A review of antibody Fv variants against a Succinatimonas anti-sigma factor antagonist

The starting design is an antibody Fv, made of heavy-chain (HC) and light-chain (LC) variable domains, that sits across a largely helical face of an anti-sigma factor antagonist from Succinatimonas. All structures and outcomes here are computed predictions about the interface, not measurements.

Target sequence, possibly one domain of the protein: MKITPENFEKYTILTVEGRVDATTAETFYTQTAEFLEKDNKPLLLDFSNLEYISSAGLRSVLKIAKNCQTKHLFFACFALQKPVADVFKFSGFNTIIKIFADKDSAIASLTC

Starting design: VH: EVQLQQSGPELVKPGASVKVSCKASGYSGDFIRTYWVKQNHGESLEWIAYINNFIDKPFYNQKFQGKATVTLDKSSSTAFMHLNSLTSEDSAVYYCARYDDFFQFWGQGTLVTVSA VL: QAVVTQESALTTSPGETVTLTCRSSTGAVGGGQFPNWVQEKPDHLFSGLIGVNNNRAPGVPARFSGSLTGDKAVLTITGAQTEDEAIYFCALQTVSQTVFGGGTKLTVL

Folding the sequences together gives this model.
Amino acid sequence: MKITPENFEKYTILTVEGRVDATTAETFYTQTAEFLEKDNKPLLLDFSNLEYISSAGLRSVLKIAKNCQTKHLFFACFALQKPVADVFKFSGFNTIIKIFADKDSAIASLTC
Amino acid sequence: EVQLQQSGPELVKPGASVKVSCKASGYSGDFIRTYWVKQNHGESLEWIAYINNFIDKPFYNQKFQGKATVTLDKSSSTAFMHLNSLTSEDSAVYYCARYDDFFQFWGQGTLVTVSA
Amino acid sequence: QAVVTQESALTTSPGETVTLTCRSSTGAVGGGQFPNWVQEKPDHLFSGLIGVNNNRAPGVPARFSGSLTGDKAVLTITGAQTEDEAIYFCALQTVSQTVFGGGTKLTVL
Repeated sequence: MKITPENFEKYTILTVEGRVDATTAETFYTQTAEFLEKDNKPLLLDFSNLEYISSAGLRSVLKIAKNCQTKHLFFACFALQKPVADVFKFSGFNTIIKIFADKDSAIASLTC
Repeated sequence: EVQLQQSGPELVKPGASVKVSCKASGYSGDFIRTYWVKQNHGESLEWIAYINNFIDKPFYNQKFQGKATVTLDKSSSTAFMHLNSLTSEDSAVYYCARYDDFFQFWGQGTLVTVSA
Repeated sequence: QAVVTQESALTTSPGETVTLTCRSSTGAVGGGQFPNWVQEKPDHLFSGLIGVNNNRAPGVPARFSGSLTGDKAVLTITGAQTEDEAIYFCALQTVSQTVFGGGTKLTVL
């Protein structure tokens, strides 16, 4: 599991690669939380290279979403591959986490 | 260690109601779904209902719509199932299960006997 | 409501490969119906074997595998053991429902 940051003037994009499972979910949360604390900007997660997410990974996403909510910062995920999108739908996470089809849609939503 | 402890056996008369509890211990996170399952004569399993723990929404098997009501107290990690208007057809063992990627955690079962 | 169909009983021998199947009355398994496999051993000892995306639960032996073949879910036991004698339930999950099959009683002689 690899996280690559892109820090823009008005938001941060984190590209997440590989698997977010029981063995990597804590690292995913910790690294993401550090970027959020440092930059204190709207946060977008690029899941285009995320192959798998477990319930532990979903809980980490929820914790990040709650952190953003507390700071009044926009948070969304985008470009989910079908297996990951199905897990979000199955768990009901797609009703509580903002999810966009692509990067451009997610960025456009920042002004809403 | 995750453990699911269900309330004890119930012996009741037709027309009565029962409330079965299921307490999870040894787990600090939220489960994705909390299930209730009926086992008839120690054979088939039939889902009754589940609660999606993230959106706090129950989903019912149509067969049990109006018969069962399920709730979850997150502060105590305790799930509840209320069965009303009991008949002999409701005599069974009832299980709770907590789902988190797998049906990994099951309660010990609660025997409900409806007898005139 | 969907009907989930499994073999009622199968017999195998130690070391053999056995396959259990799971079908849905409402269409192909997959594409919105997520299979789960649950084992019931004597004295109502339930344990999850295979979960979402055919992942094996922690502590489940590698001889158990889940797959999708055609329109059905399949549980394969490669090199069955005497302790594998149990009832195996298939459960098909959607966002709103979960339906159990009737269970397959596996005998290992």

Numbering runs sequentially along each chain and follows no antibody scheme. Binder residues are marked HC or LC, and unmarked residues belong to the target.

HC Asp100 and HC Asp101 hydrogen-bond to the helical Ser55, and HC Tyr27, HC Asp30, HC Phe54 and HC Asp100 gather around nearby Arg59. Phe90, on another helical stretch, lies against HC Arg33, HC Tyr99, LC Phe34 and LC Gln93. The LC also reaches Asp86, Lys89 and the loop residue Tyr52. This design is the first running best.

Variant 1. The edit LC N55K replaces a CDR-L2 asparagine that hydrogen-bonds to Tyr52 and rests against it. The variant is expected to be a weaker binder than the running best and is set aside. It has no reliably predicted pose, so its contacts are unknown. A long, positively charged lysine may be a poor substitute for a compact neutral amide beside this tyrosine.

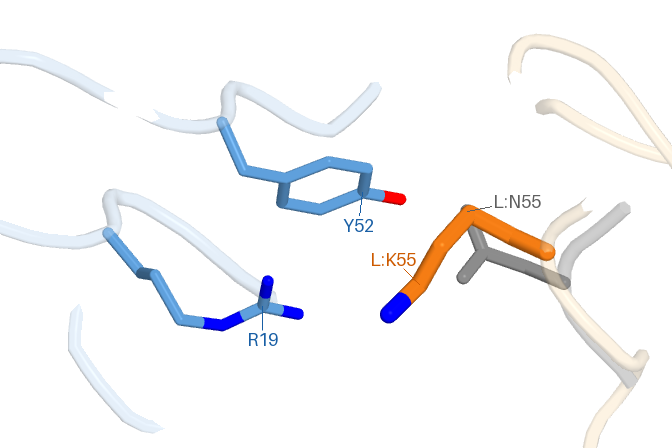
LC N55K with target Arg19 and Tyr52, showing the old side chain in gray, the new one in orange and target residues in blue. Here and below, any dashes link polar atoms that lie close in one sampled model; only those that persist from model to model count as bonds in the text.

Variant 2. LC Phe34, in CDR-L1, lies against Asp86 and Phe90, and LC F34S exchanges its ring for a small hydroxyl side chain. A weaker binder is expected, so the edit is dropped. The prediction does not settle on a pose. Serine probably cannot cover the surface that the ring buries next to Phe90.

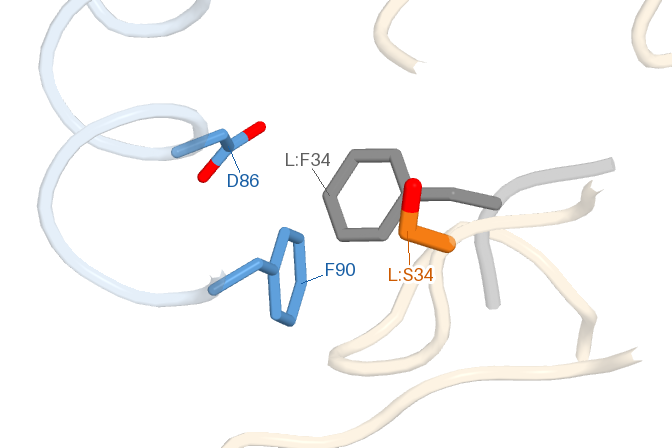
LC F34S with target Asp86 and Phe90.

Variant 3. HC R33K keeps the positive charge of a CDR-H1 arginine that lies along Phe90 and hydrogen-bonds to its backbone. This variant is expected to be a weaker binder, and the arginine stays. No dependable pose emerges, but charge alone appears insufficient. Lysine lacks the flat guanidinium group that lets arginine lie against a ring while donating hydrogen bonds.

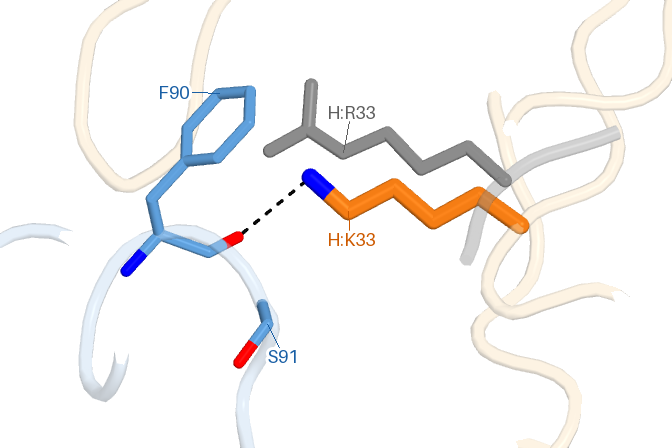
HC R33K with target Phe90 and Ser91.

Variant 4. In CDR-H3, HC Asp100 forms a salt bridge with Arg59 and a hydrogen bond with Ser55. HC D100N preserves its shape and removes its charge. The expected result is a weaker binder, and the edit is not kept. Although the pose is uncertain, such a conservative change points to the negative charge facing Arg59 as the useful feature.

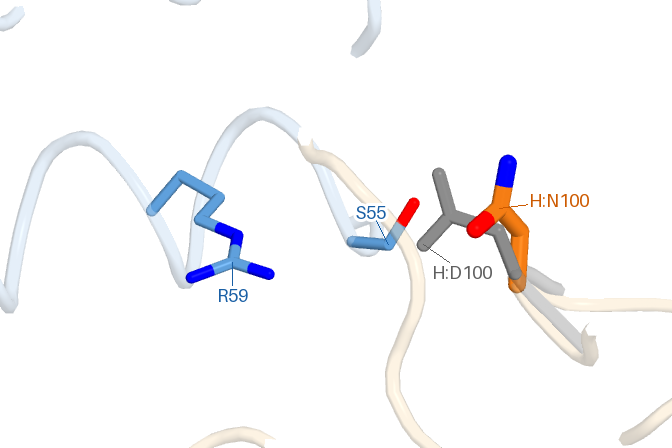
HC D100N with target Ser55 and Arg59.

Variant 5. This variant combines HC D30A, HC F54M and LC N55K. HC Asp30 in CDR-H1 hydrogen-bonds through its backbone to Arg59, HC Phe54 in CDR-H2 rests on Arg59, Leu62 and Phe93, and LC Asn55 meets Tyr52. The combination is expected to be a weaker binder and is discarded. It yields no trustworthy pose. The lysine is unfavorable by itself in variant 1 and could account for the result, which leaves the HC edits unjudged.

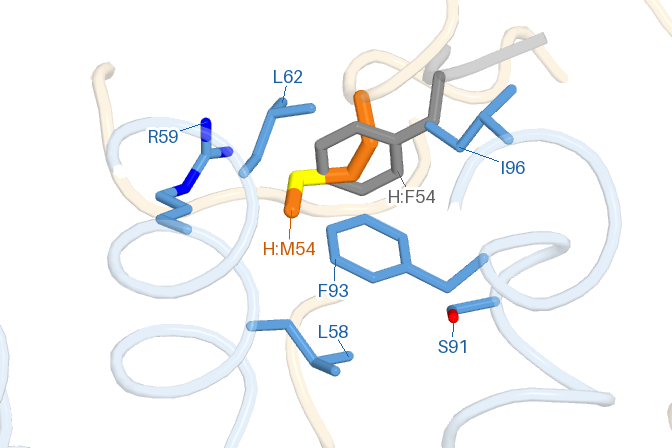
HC F54M with target Leu58, Arg59, Leu62, Ser91, Phe93 and Ile96.

Variant 6. HC N52G removes a CDR-H2 side chain that hydrogen-bonds to the Ser91 backbone, LC N55H changes the partner of Tyr52, and LC V95T alters a CDR-L3 residue resting on Lys89. Predicted binding is about the same, so the running best stands. The glycine makes no lasting contact, the histidine lies against Tyr52 without the hydrogen bond, and the threonine touches Lys89 and Phe90. HC Ile55 gains Gly92, while HC Asp30 lets go of Arg59 and HC Ile32 of Ser91. The lost hydrogen bonds may be dispensable, or gains and losses may cancel.

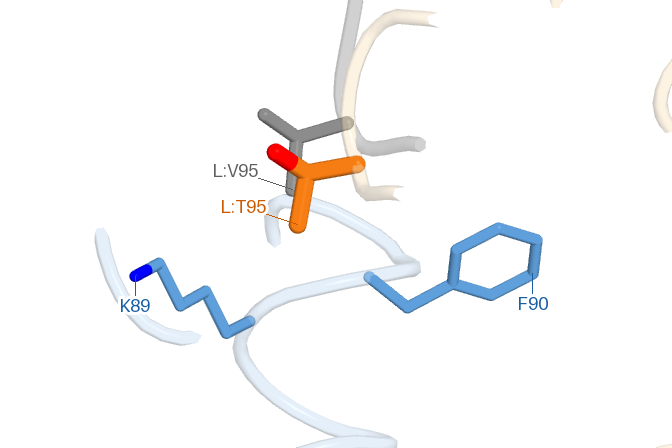
LC V95T with target Lys89 and Phe90.

Variant 7. HC D100Y puts a large aromatic side chain in place of the aspartate that pairs with Arg59 and Ser55. It is expected to be a weaker binder and is not carried forward. Its pose cannot be assigned with confidence. Tyrosine and asparagine differ greatly in size but both lack the charge, which suggests that losing the salt bridge is the shared problem.

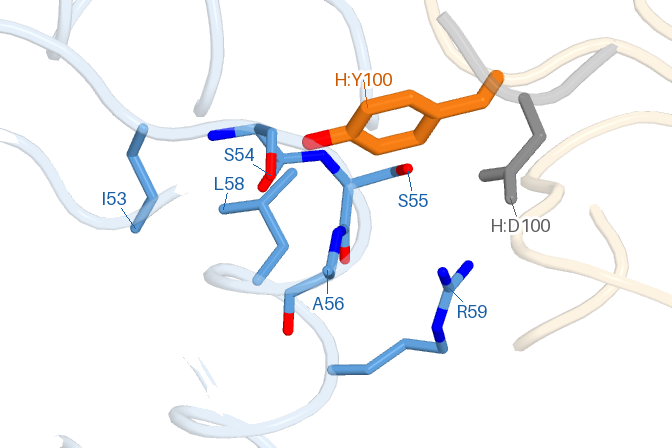
HC D100Y, laid onto the earlier design's pose, with target Ile53, Ser54, Ser55, Ala56, Leu58 and Arg59.

Variant 8. HC D30A, now alone, shortens the residue whose backbone hydrogen-bonds to Arg59. No appreciable change in binding is expected, and the running best is retained. Alanine makes the same backbone bond, while HC Asp100 trades its hydrogen bond to Ser55 for simple contact. The side chain at HC position 30 probably matters little because the main chain does the work.

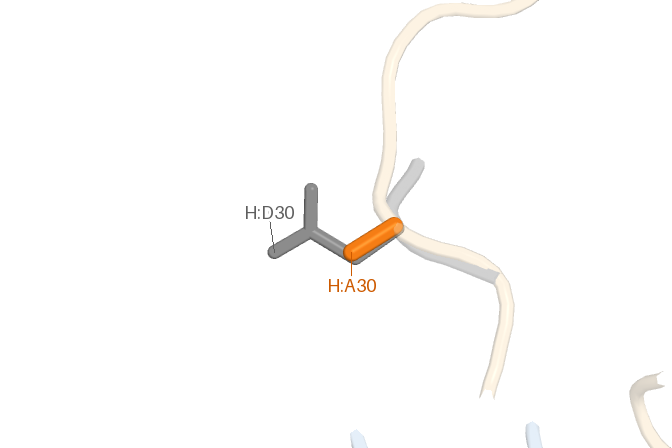
HC D30A, with no target residue near enough to be drawn.

Variant 9. HC Ile32, in CDR-H1, sits against Ser55 and Ser91, and HC I32E makes this hydrophobic position acidic. The variant is expected to be a much stronger binder and becomes the running best. The glutamate hydrogen-bonds to Ser55, while HC Asp100 gives up its own bond to that serine. HC Phe54 leaves Leu62 for Leu58 and Ser91, and HC Ile55 reaches Ile96. A carboxylate likely suits the serine hydroxyl better than a hydrocarbon does, and the resettling of CDR-H2 may add to the gain.

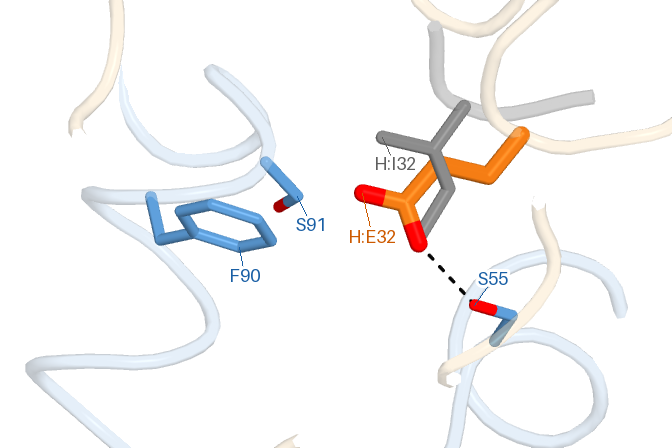
HC I32E with target Ser55, Phe90 and Ser91.

Variant 10. LC T94S removes a methyl group from a CDR-L3 threonine that only grazes Phe90. Binding is expected to be essentially unchanged, and the edit is left out. Serine grazes Phe90 too, and LC Asn55 shows a hydrogen bond to Tyr52 that is absent from the current running best. The methyl group seems to contribute little.

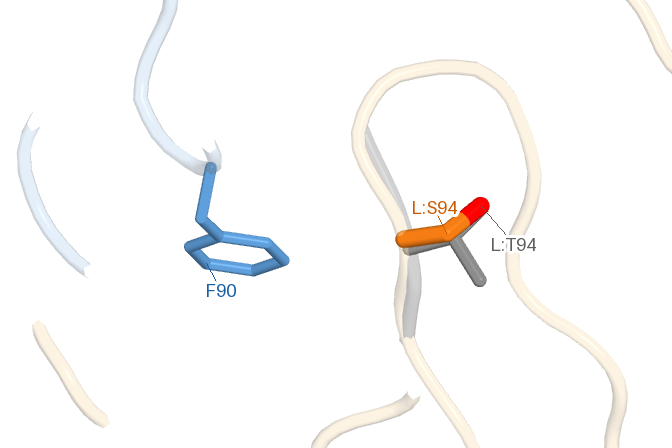
LC T94S with target Phe90.

Variant 11. HC F54Y adds a hydroxyl to the ring that now nestles among Ser55, Leu58, Arg59, Ser91 and Phe93. A much weaker binder is expected, so phenylalanine stays. Tyrosine keeps Arg59, Ser91 and Phe93 but loses Ser55 and Leu58. New contacts from HC Glu32 to Ser91, LC Asn55 to Tyr52 and LC Val95 to Phe90 do not compensate. The hydroxyl probably costs space and desolvation in a snug, partly hydrophobic pocket.

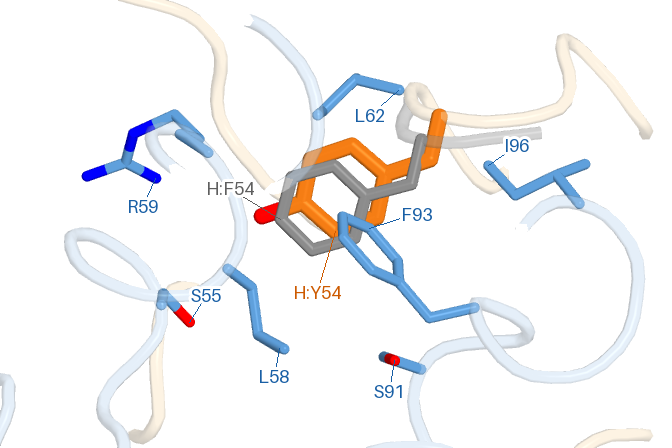
HC F54Y with target Ser55, Leu58, Arg59, Leu62, Ser91, Phe93 and Ile96.

Variant 12. LC Gln93, in CDR-L3, lies against Phe90, and LC Q93L replaces it with a nonpolar side chain of similar size. This is expected to be a stronger binder and takes over as the running best. Leucine keeps the Phe90 contact, LC Val95 joins it there, LC Phe34 reaches Val87, and LC Asn55 hydrogen-bonds to Tyr52. Leucine likely makes a better wall around the aromatic ring than a polar amide does.

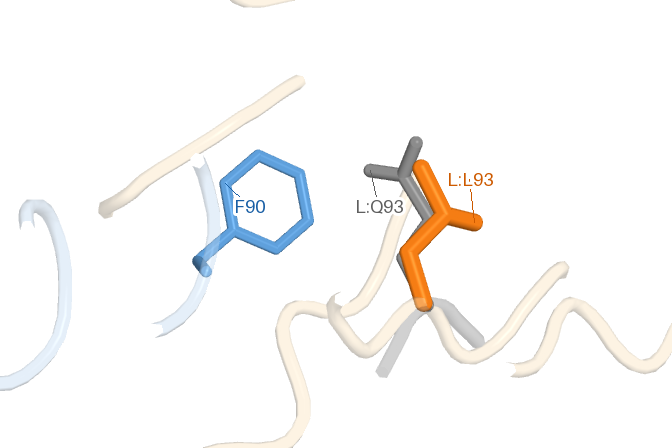
LC Q93L with target Phe90.

Variant 13. HC E32L substitutes leucine for the glutamate that hydrogen-bonds to Ser55. The variant is expected to be a weaker binder, and glutamate is retained. Leucine rests on Phe90 and Ser91 instead. LC Val95 picks up Lys89, but HC Phe54 loses Leu58 and Ser91, and HC Asp101 loses its backbone hydrogen bond with Ser55. Isoleucine and leucine both trail glutamate here, supporting the idea that a polar partner for Ser55 helps seat the neighboring loops.

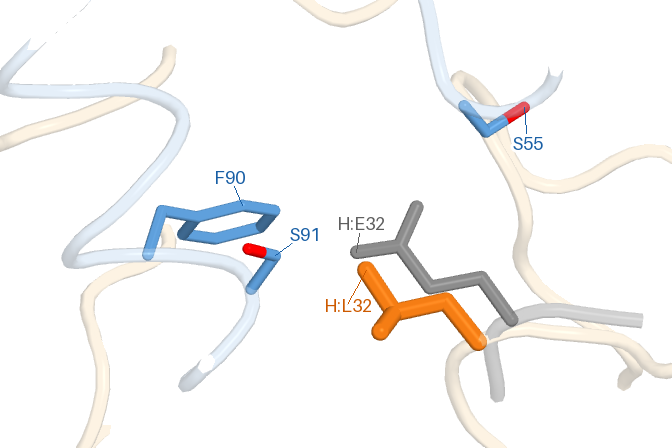
HC E32L with target Ser55, Phe90 and Ser91.

Variant 14. HC D30N, HC F54Y and LC T94A come together, changing the backbone partner of Arg59, the ring beside Leu58 and Phe93, and the threonine skimming Phe90. The set is expected to make a much weaker binder and is dropped. Asparagine keeps the backbone bond and alanine still skims Phe90, but tyrosine again loses Leu58. HC Glu32 gains Phe90 and Ser91, HC Asp100 returns to hydrogen-bonding Ser55, and LC Val52 slips off Phe90. HC F54Y is the likely cause, given its large effect alone in variant 11.

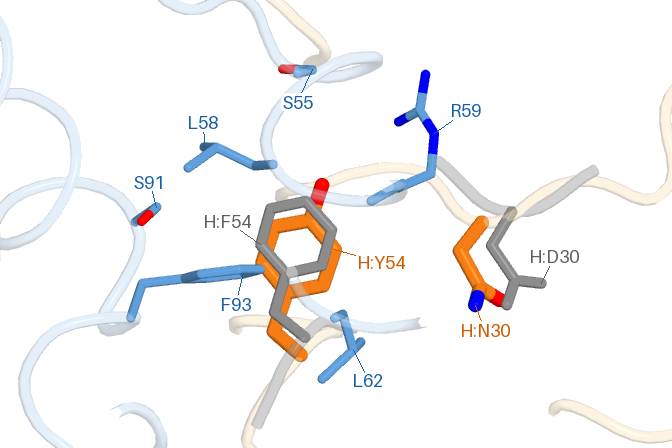
HC F54Y and HC D30N with target Ser55, Leu58, Arg59, Leu62, Ser91 and Phe93.

Variant 15. LC G31D adds an acidic side chain at a CDR-L1 glycine that has no consistent contact with the target. Expected binding stays about level, and the running best is unchanged. The aspartate only brushes Lys82, apparently too loosely for the opposite charges to help.

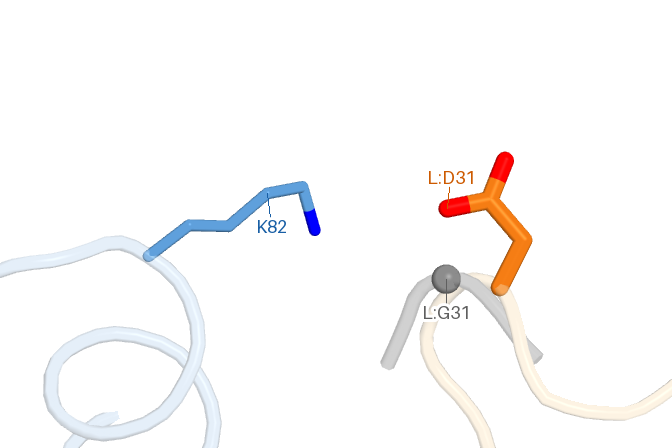
LC G31D with target Lys82.

Variant 16. The edits are HC S28T, at a CDR-H1 position out of steady contact, LC L93Q, which reverses the substitution against Phe90, and LC T94Y, which enlarges the residue grazing that ring. This variant is expected to be a much weaker binder, and none of its edits is kept. HC Thr28 stays clear of the target, LC Gln93 and LC Tyr94 make only glancing contact with Phe90, and LC Val52 loses it. Giving up the leucine probably explains part of the drop, though the bulky tyrosine may also disturb the loop.

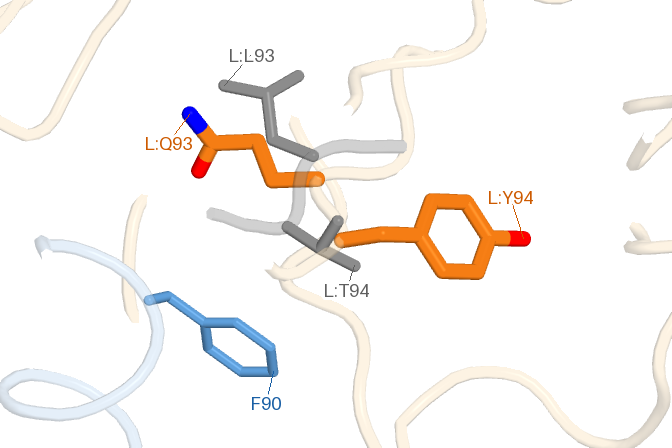
LC L93Q and LC T94Y with target Phe90.

Variant 17. HC P58T in CDR-H2 accompanies LC V29I and LC G31D in CDR-L1, all at positions without a persistent target contact. Together they are expected to give a stronger binder, which becomes the running best. LC Asp31 now rests on Lys89 and forms a salt bridge with it, despite lying near the like-charged Asp86, and the LC Gly32 backbone hydrogen-bonds to Asp86. HC Thr58 and LC Ile29 remain out of contact. Since LC G31D alone changes little, its companions may help position the loop, but no single edit can be credited.

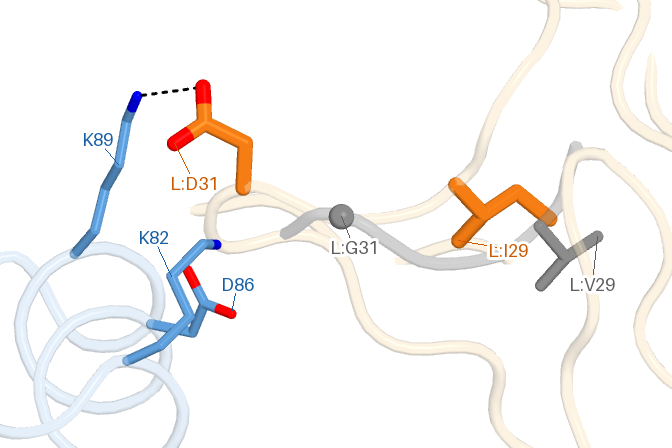
LC G31D and LC V29I with target Lys82, Asp86 and Lys89.

Variant 17 is the overall best, carrying HC I32E, HC P58T, LC V29I, LC G31D and LC Q93L. Its interface is confidently predicted, and it is expected to be a much stronger binder than the starting design.

Final design: VH: EVQLQQSGPELVKPGASVKVSCKASGYSGDFERTYWVKQNHGESLEWIAYINNFIDKTFYNQKFQGKATVTLDKSSSTAFMHLNSLTSEDSAVYYCARYDDFFQFWGQGTLVTVSA VL: QAVVTQESALTTSPGETVTLTCRSSTGAIGDGQFPNWVQEKPDHLFSGLIGVNNNRAPGVPARFSGSLTGDKAVLTITGAQTEDEAIYFCALLTVSQTVFGGGTKLTVL

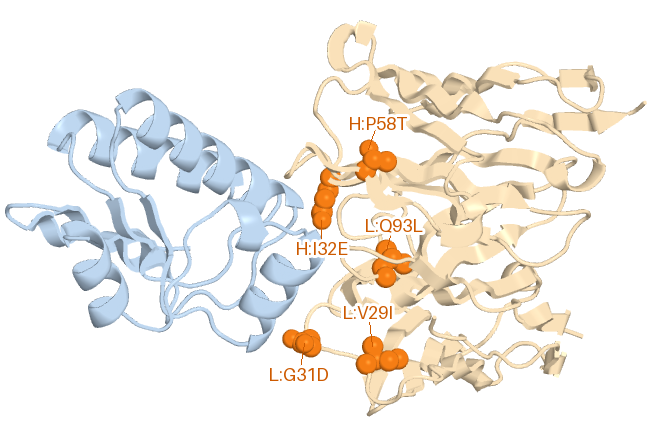
The whole final complex, with the target in pale blue, the binder in pale orange and side chains that differ from the start as orange spheres.

Against this target, the predictions favor polar and acidic partners for Ser55 and Arg59: glutamate at HC position 32 for the serine and aspartate at HC position 100 for the arginine. HC Asp101 also bonds to Ser55, though it is never varied. The neighboring pocket formed by Leu58, Ser91 and Phe93 prefers phenylalanine at HC position 54. Phe90 is best enclosed by LC Phe34, LC Leu93 and HC Arg33, with the arginine also bonding to its backbone. At the edge, LC Asp31 can pair with Lys89, but a benefit appears only alongside LC Ile29 and HC Thr58. HC position 30 tolerates alanine, and LC position 94 tolerates serine.

The predictions argue against tyrosine at HC position 54, aliphatic residues at HC position 32 and neutral replacements for HC Asp100. They also disfavor lysine at HC position 33 or LC position 55, and a smaller or more polar wall around Phe90, such as serine at LC position 34 or glutamine at LC position 93.